Designing a minibinder against a lupin bHLH protein

Our starting design is a helical minibinder of 87 residues, set against a bHLH domain-containing protein from Lupinus angustifolius. The structures here are all computed, so read every effect on binding as a prediction, not a measurement.

Target sequence: MTSIPIPSPSSSSSSKGNSNTRKRERERCLKMTHMYNHLQATVPGLFPKASREMIVNKTIEYIKELEEKKQKLEELKDSMLQSTTTSTNCSLKLSISTNNVAFFGIQSLHQPGSITLIFKVFFKHQAQILSANVSVNQGILILAITALSHRSDLTQCFVETKKEIMDIK

Starting binder sequence: SLKLAKEMYEELVEKYGGEDGPDKEALREMFKNMPKNDLANLLIAFFEIRDNIKEEAASGKLSKEEAKKRLKQVEAVLEVLGKRVDA

The predicted pose of the binder on its target:
Amino acid sequence: MTSIPIPSPSSSSSSKGNSNTRKRERERCLKMTHMYNHLQATVPGLFPKASREMIVNKTIEYIKELEEKKQKLEELKDSMLQSTTTSTNCSLKLSISTNNVAFFGIQSLHQPGSITLIFKVFFKHQAQILSANVSVNQGILILAITALSHRSDLTQCFVETKKEIMDIK
Amino acid sequence: SLKLAKEMYEELVEKYGGEDGPDKEALREMFKNMPKNDLANLLIAFFEIRDNIKEEAASGKLSKEEAKKRLKQVEAVLEVLGKRVDA
């Protein structure tokens, strides 16, 4: 009667700690695989079945390109935050700050009702006048207006306001 | 200057709350010696008061009849101020 006790390795009992560790490692590996697949689908110029190293390198290049494009667009936006427009009888300087606030420096020929018309333009575009300084000297109207936009599209609000003021006869 | 305009509006409603609104000649006398900058900022503030009355009427916080009465009073002030500012 030969009995060889082959203890079944307690792989089921070793799975108490190791099974939870292996489950967490498998979940991490699946998350990593899903992340690389998402990058593969999102980042332009990746070949099907590209290596993870190639995916990372192309992603880094793409992020750098987006950062450069963002910086160029921000520089263009900043150059548009200060503008001066002159027409036949009106000069308007617009300076937009980062706090939803803009300054309007307006110089024009003074005509009856023009001050009231200009104020109405601000109200029409939801640009709240915080302060106004009004001077009329020898038929020349000078307005200095600080305004706050209540619109989510702040730059468009002030640009539309400027355009309509410049269109007043 | 908005705080001042709101206080002035509240007094106008309390003292002159009839349908005819405030006497425009009395308003002209009140504004007679104000500097142009002060008149301009009052005008701006009364435009804001008018828009707030319209908004309260639209939301139902103010009855349409009461809003009509208050708008008539504010429009009288706006007319006198507008002519004074643009003179």

The binder lies across a target helix and the strands beside it. From the binder's third helix, A40, L43 and I44 meet the target's F119, with I44 also reaching F123 and I129. Binder F47 rests against target T116, K120 and F123, and binder E48 against F123. Along the strands, binder K36 touches V134, while N37 and N41 hydrogen-bond to the backbone of V134 and A132, respectively. From the fourth helix, V85 contacts the target's I115, and D86 hydrogen-bonds to the backbone of I115 and T116, near the start of the target helix.

Each trial modifies the running best, initially this design, and is compared with it. Substitutions always refer to the binder.

Trial 1 combines K36A, L43A and G82S, and is expected to reduce affinity greatly. The alanines, both in the third helix, give up the contacts with target V134 and F119, and binder N41 loses its hydrogen bond to target A132. In the fourth helix, S82 sits against target T116, which glycine only grazed. Lost nonpolar contact is a plausible cause, but no single substitution can be blamed.

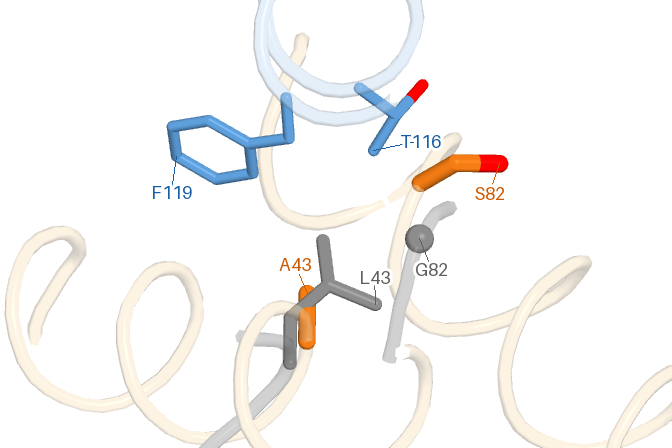
L43A and G82S beside target T116 and F119, with old side chains in gray, new ones in orange and target residues in blue. Here and below, any dashes link polar atoms that lie close in one sampled model; a bond that most other predictions lack is treated as absent in the text.

Trial 2 makes A40D, E48T and D51Q in the third helix, a set expected to hurt binding badly. The variant has no reliable placement on the target, so we can reason only from the old contacts. A40 lay against target F119, while E48 and, faintly, D51 touched F123. Burying a charged aspartate beside an aromatic ring could be costly, although the other substitutions may contribute.

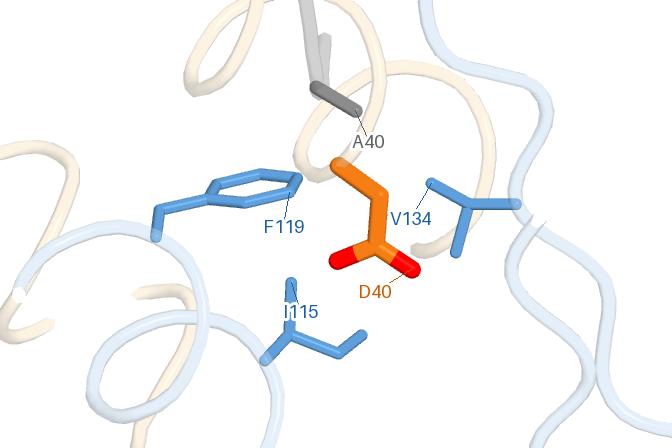
A40D with target I115, F119 and V134.

Trial 3 tests D86A alone, and a large loss of affinity is expected. How the variant would sit is uncertain. The first backbone NH groups of a helix lack partners within it, and a carboxylate can cap them while complementing the helix's partial positive charge. D86 appears to do this at target I115 and T116, and alanine's methyl group cannot.

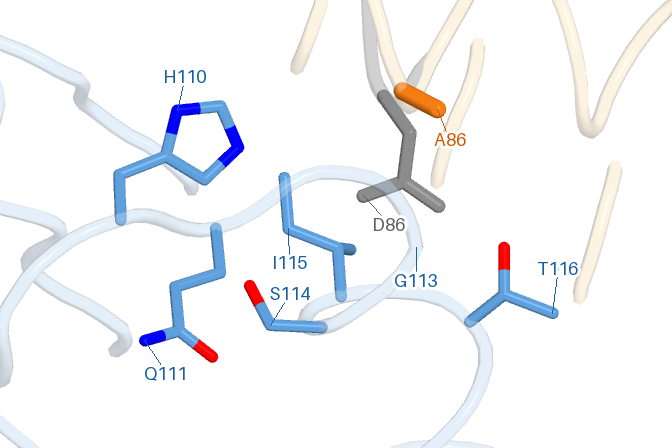
D86A, overlaid on the earlier design's pose, with target H110, G113, I115 and T116.

In trial 4, N41M, I44W and D86K together are expected to hurt considerably. No dependable complex emerges. Methionine removes the amide that could bond to the target's A132 backbone, tryptophan adds bulk where isoleucine fitted among F119, F123 and I129, and lysine reverses the charge at the helix cap. Any of these could matter.

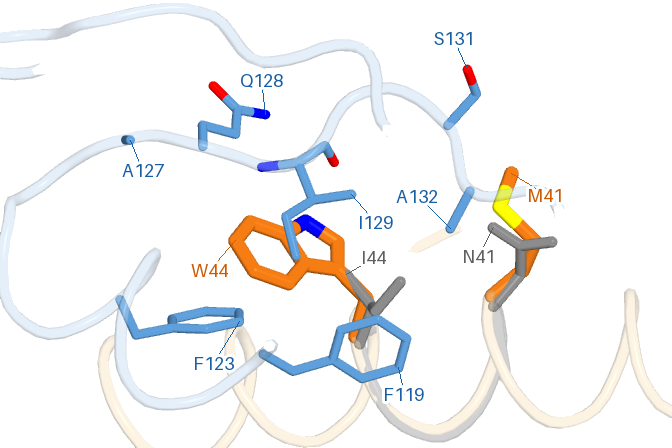
I44W and N41M, overlaid on the earlier design's pose, with target F119, F123, I129 and A132.

Trial 5 makes N41Y, which is expected to leave affinity about the same. Tyrosine retains a hydrogen bond to the target's A132 backbone and adds contact with S131. This position beside the strand seems to have room for a large polar side chain, though extra contact need not bring a benefit. The running best keeps N41.

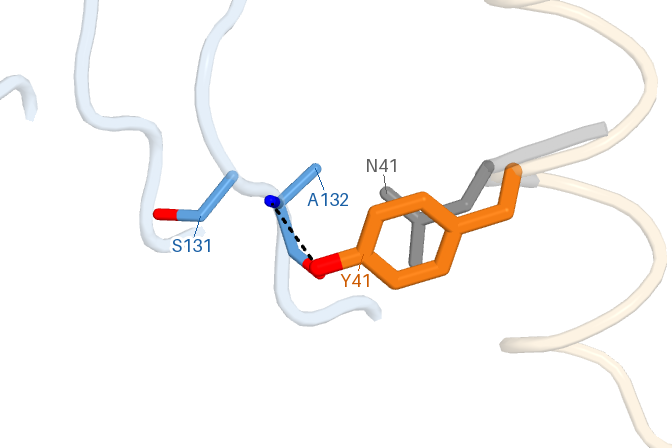
N41Y with target S131 and A132.

With D86N, trial 6 is expected to reduce affinity. Asparagine still hydrogen-bonds to the target backbone at I115 and T116, and also bonds to S114, so a shortage of hydrogen bonds does not explain the result. The amide has nearly the shape of aspartate without its charge, which suggests that the charge itself is valuable.

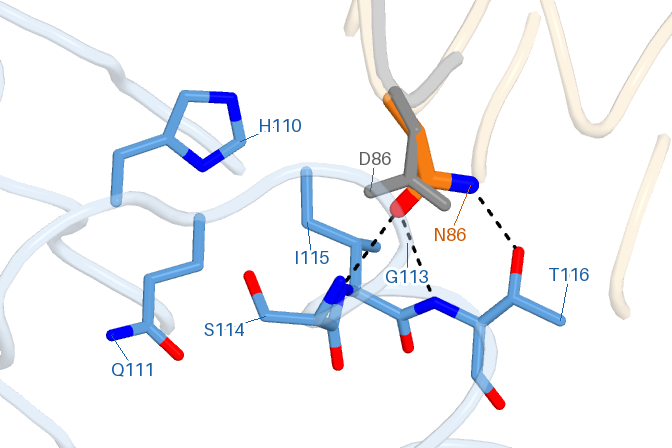
D86N with target H110, S114, I115 and T116.

Trial 7 introduces A40L, and weaker binding is expected. Alanine touched target F119, whereas leucine also reaches A132, N133 and V134. Meanwhile, binder N41 loses its bond to A132, I44 loses contact with F123, and D86 loses its bond to the T116 backbone. The larger side chain may act as a wedge, gaining contacts while displacing its neighbors.

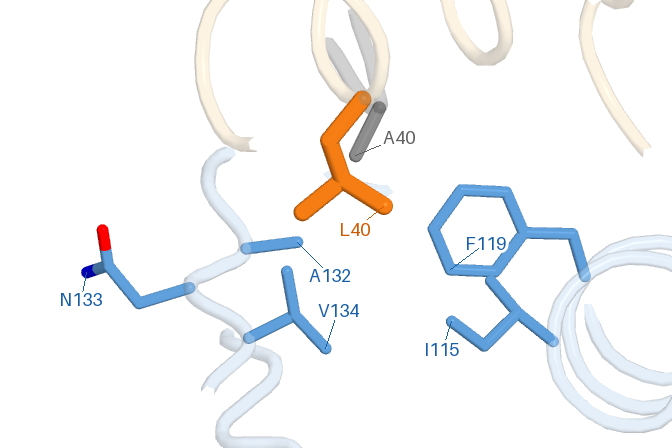
A40L with target F119, A132, N133 and V134.

For G82P, in trial 8, the expected effect on binding is negligible. Proline rests against target T116, which glycine scarcely reached, and binder A40 picks up contact with target V134. Proline often disrupts helices, but this late in the fourth helix it may cost little, or its packing may offset the cost. It is not carried forward.

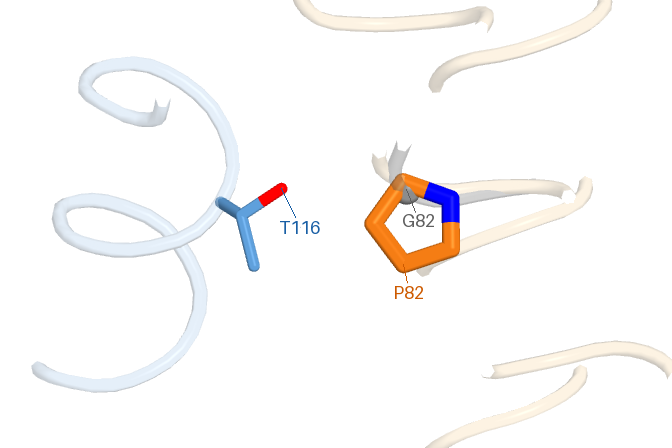
G82P with target T116.

Trial 9 tests K36E, which is expected to reduce affinity sharply. Lysine lay against target V134, while glutamate only brushes V134 and I115. The shorter side chain offers less hydrocarbon for packing and brings a negative charge toward nonpolar residues. Length, charge or both may be responsible.

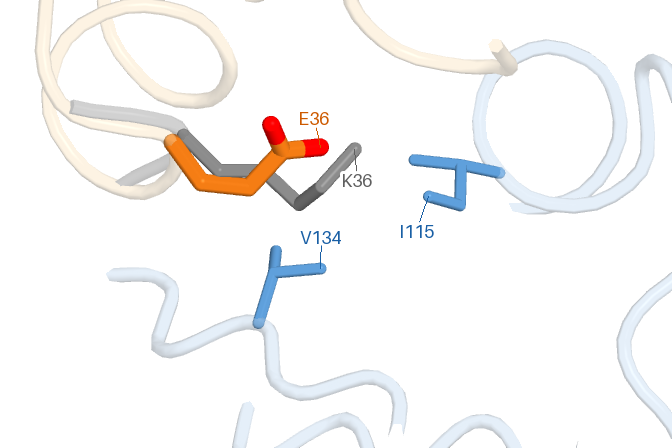
K36E with target I115 and V134.

Trial 10 joins K36E with N37V and I44V, and is expected to hurt severely. The variant cannot be positioned with confidence. Valine at 37 has no side-chain group to bond to the target's V134 backbone, and valine at 44 has less reach toward F119, F123 and I129. Since K36E alone carries a large predicted penalty, we learn little about either valine.

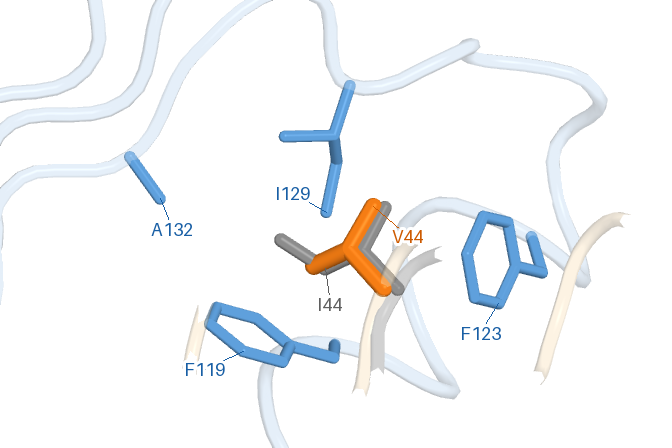
I44V with target F119, F123, I129 and A132.

In trial 11, D86E is expected to make little difference. Glutamate preserves the hydrogen bonds to the target's I115 and T116 backbone and bonds to H110, though the additional bond to T116 is lost. Set beside alanine and asparagine, this suggests that the carboxylate matters more than the exact length of the side chain. D86 stays in the running best.

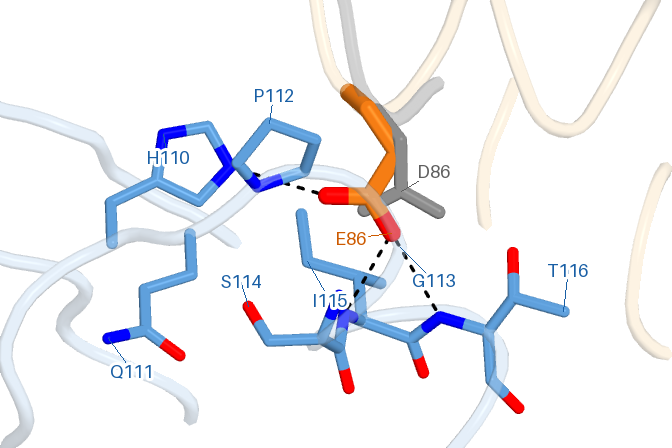
D86E with target H110, G113, I115 and T116.

Trial 12 brings together N41Q, I44M and D86N, for a steep expected drop in affinity. The modeled arrangement is too uncertain to give new contacts. The drop exceeds that of D86N alone, so the other substitutions probably add to it. A longer amide may miss the target's A132 backbone, or flexible methionine may fit F119, F123 and I129 less well than branched isoleucine.

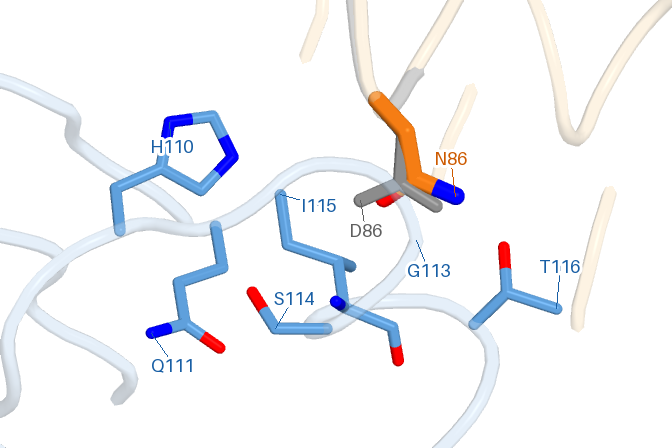
D86N, overlaid on the earlier design's pose, with target H110, S114, I115 and T116.

Trial 13 makes K36R, which is expected to enhance affinity. Arginine keeps the contact with target V134 and extends to V136, and binder A40 now touches V134 too. It preserves the positive charge while its longer, flat-ended side chain covers more of the strand. Together with the glutamate result, this suggests a preference for a long, basic residue. The K36R variant becomes the running best.

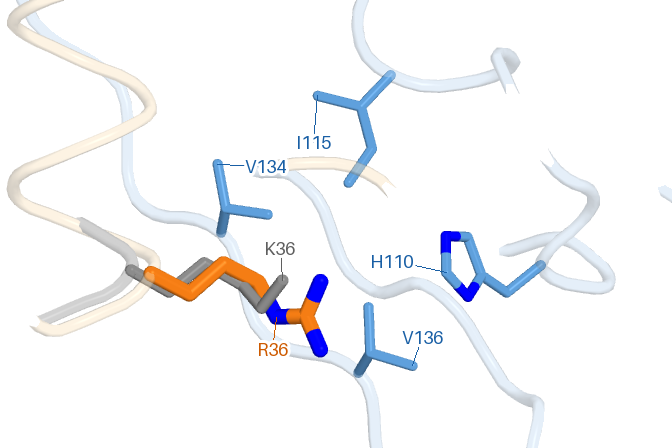
K36R with target H110, I115, V134 and V136.

Trial 14 adds A87E at the binder's C-terminus and is expected to help. Alanine lightly touched target H110, and glutamate has no persistent partner. Neighboring D86 shifts, giving up its bonds to the target backbone at S114 and I115, and now hydrogen-bonds to H110 and the G113 backbone while resting on P112. These contacts do not explain the gain, although longer-range electrostatics might. A87E joins K36R in the running best.

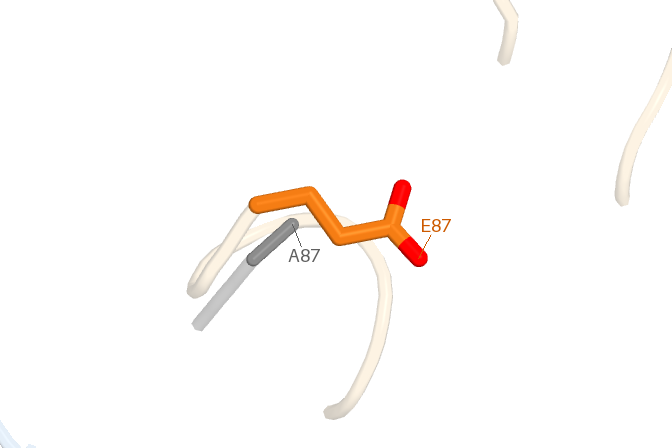
A87E, with no target residue near enough to be drawn.

In trial 15, D86L is expected to hurt greatly. There is no trustworthy bound structure for the variant. Leucine resembles aspartate in its branching, but its side chain cannot hydrogen-bond to target H110 or the G113 backbone. Even with its partners changed, position 86 appears to need an acidic group.

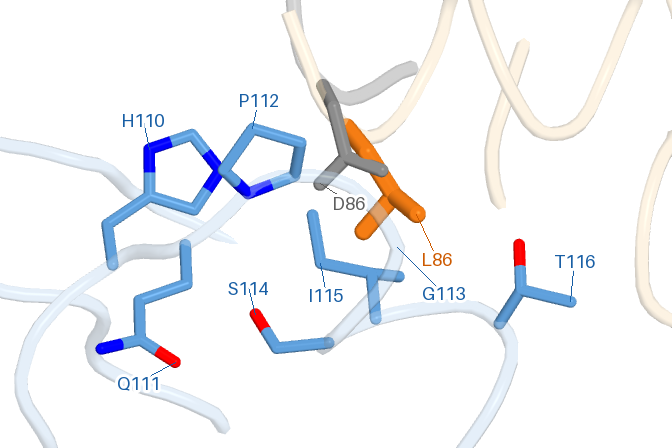
D86L, overlaid on the earlier design's pose, with target H110, P112 and G113.

Trial 16 tries E48Q, with essentially no change in affinity expected. Glutamine lies against target F123 just as glutamate did. The contact probably relies on the methylene groups they share, so removing this charge matters little, in contrast to position 86. The running best retains E48.

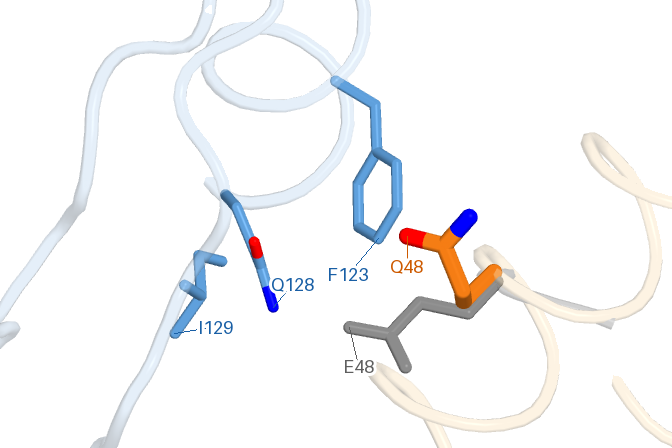
E48Q with target F123, Q128 and I129.

Trial 17 combines L4E, F46A and V85I, and the set is expected to enhance affinity. Position 4 in the first helix and position 46 in the third have no lasting target contact before or after. Isoleucine at 85 keeps the contact with target I115 and offers a little more nonpolar surface, while binder L2 newly meets target L130. Better packing at I115 or an adjustment within the binder could be responsible, and we cannot apportion the credit. All three substitutions are kept.

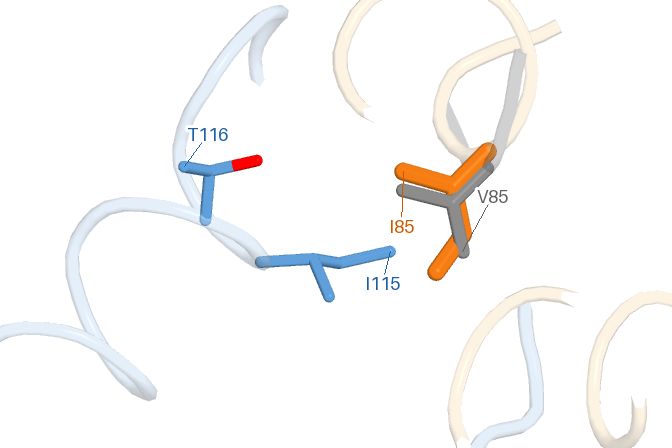
V85I with target I115 and T116.

The best design overall therefore carries L4E, K36R, F46A, V85I and A87E. It is expected to bind much better than the starting design, and its interface is predicted with confidence.

Final binder sequence: SLKEAKEMYEELVEKYGGEDGPDKEALREMFKNMPRNDLANLLIAAFEIRDNIKEEAASGKLSKEEAKKRLKQVEAVLEVLGKRIDE

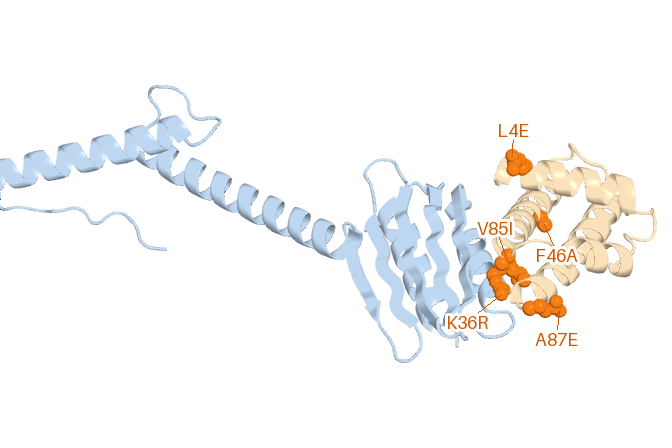
The whole final complex, with the target in pale blue, the binder in pale orange and side chains that differ from the start as orange spheres.

What does this target want from a binder? The predictions favor nonpolar cover over its helix face, supplied by binder A40, L43 and I44 around target F119, F47 across T116, K120 and F123, and I85 against I115. They favor alanine over bulkier leucine at 40. Keeping L43 and I44 is prudent, although they were changed only in combinations, and F47 was never varied.

Along the target's strands, the predictions favor a long, basic side chain at binder position 36, with arginine spanning V134 and V136. Binder N37 supplies a hydrogen bond to the V134 backbone and was never changed alone. Positions 41, 48 and 82 look more permissive, accepting tyrosine, glutamine and proline, respectively. Where the target's loop leads into its helix, the predictions favor a carboxylate at binder position 86, with glutamate also favored at 87 for less clear reasons. The changes they most clearly argue against are an acidic residue at 36, added bulk at 40 and loss of the negative charge at 86.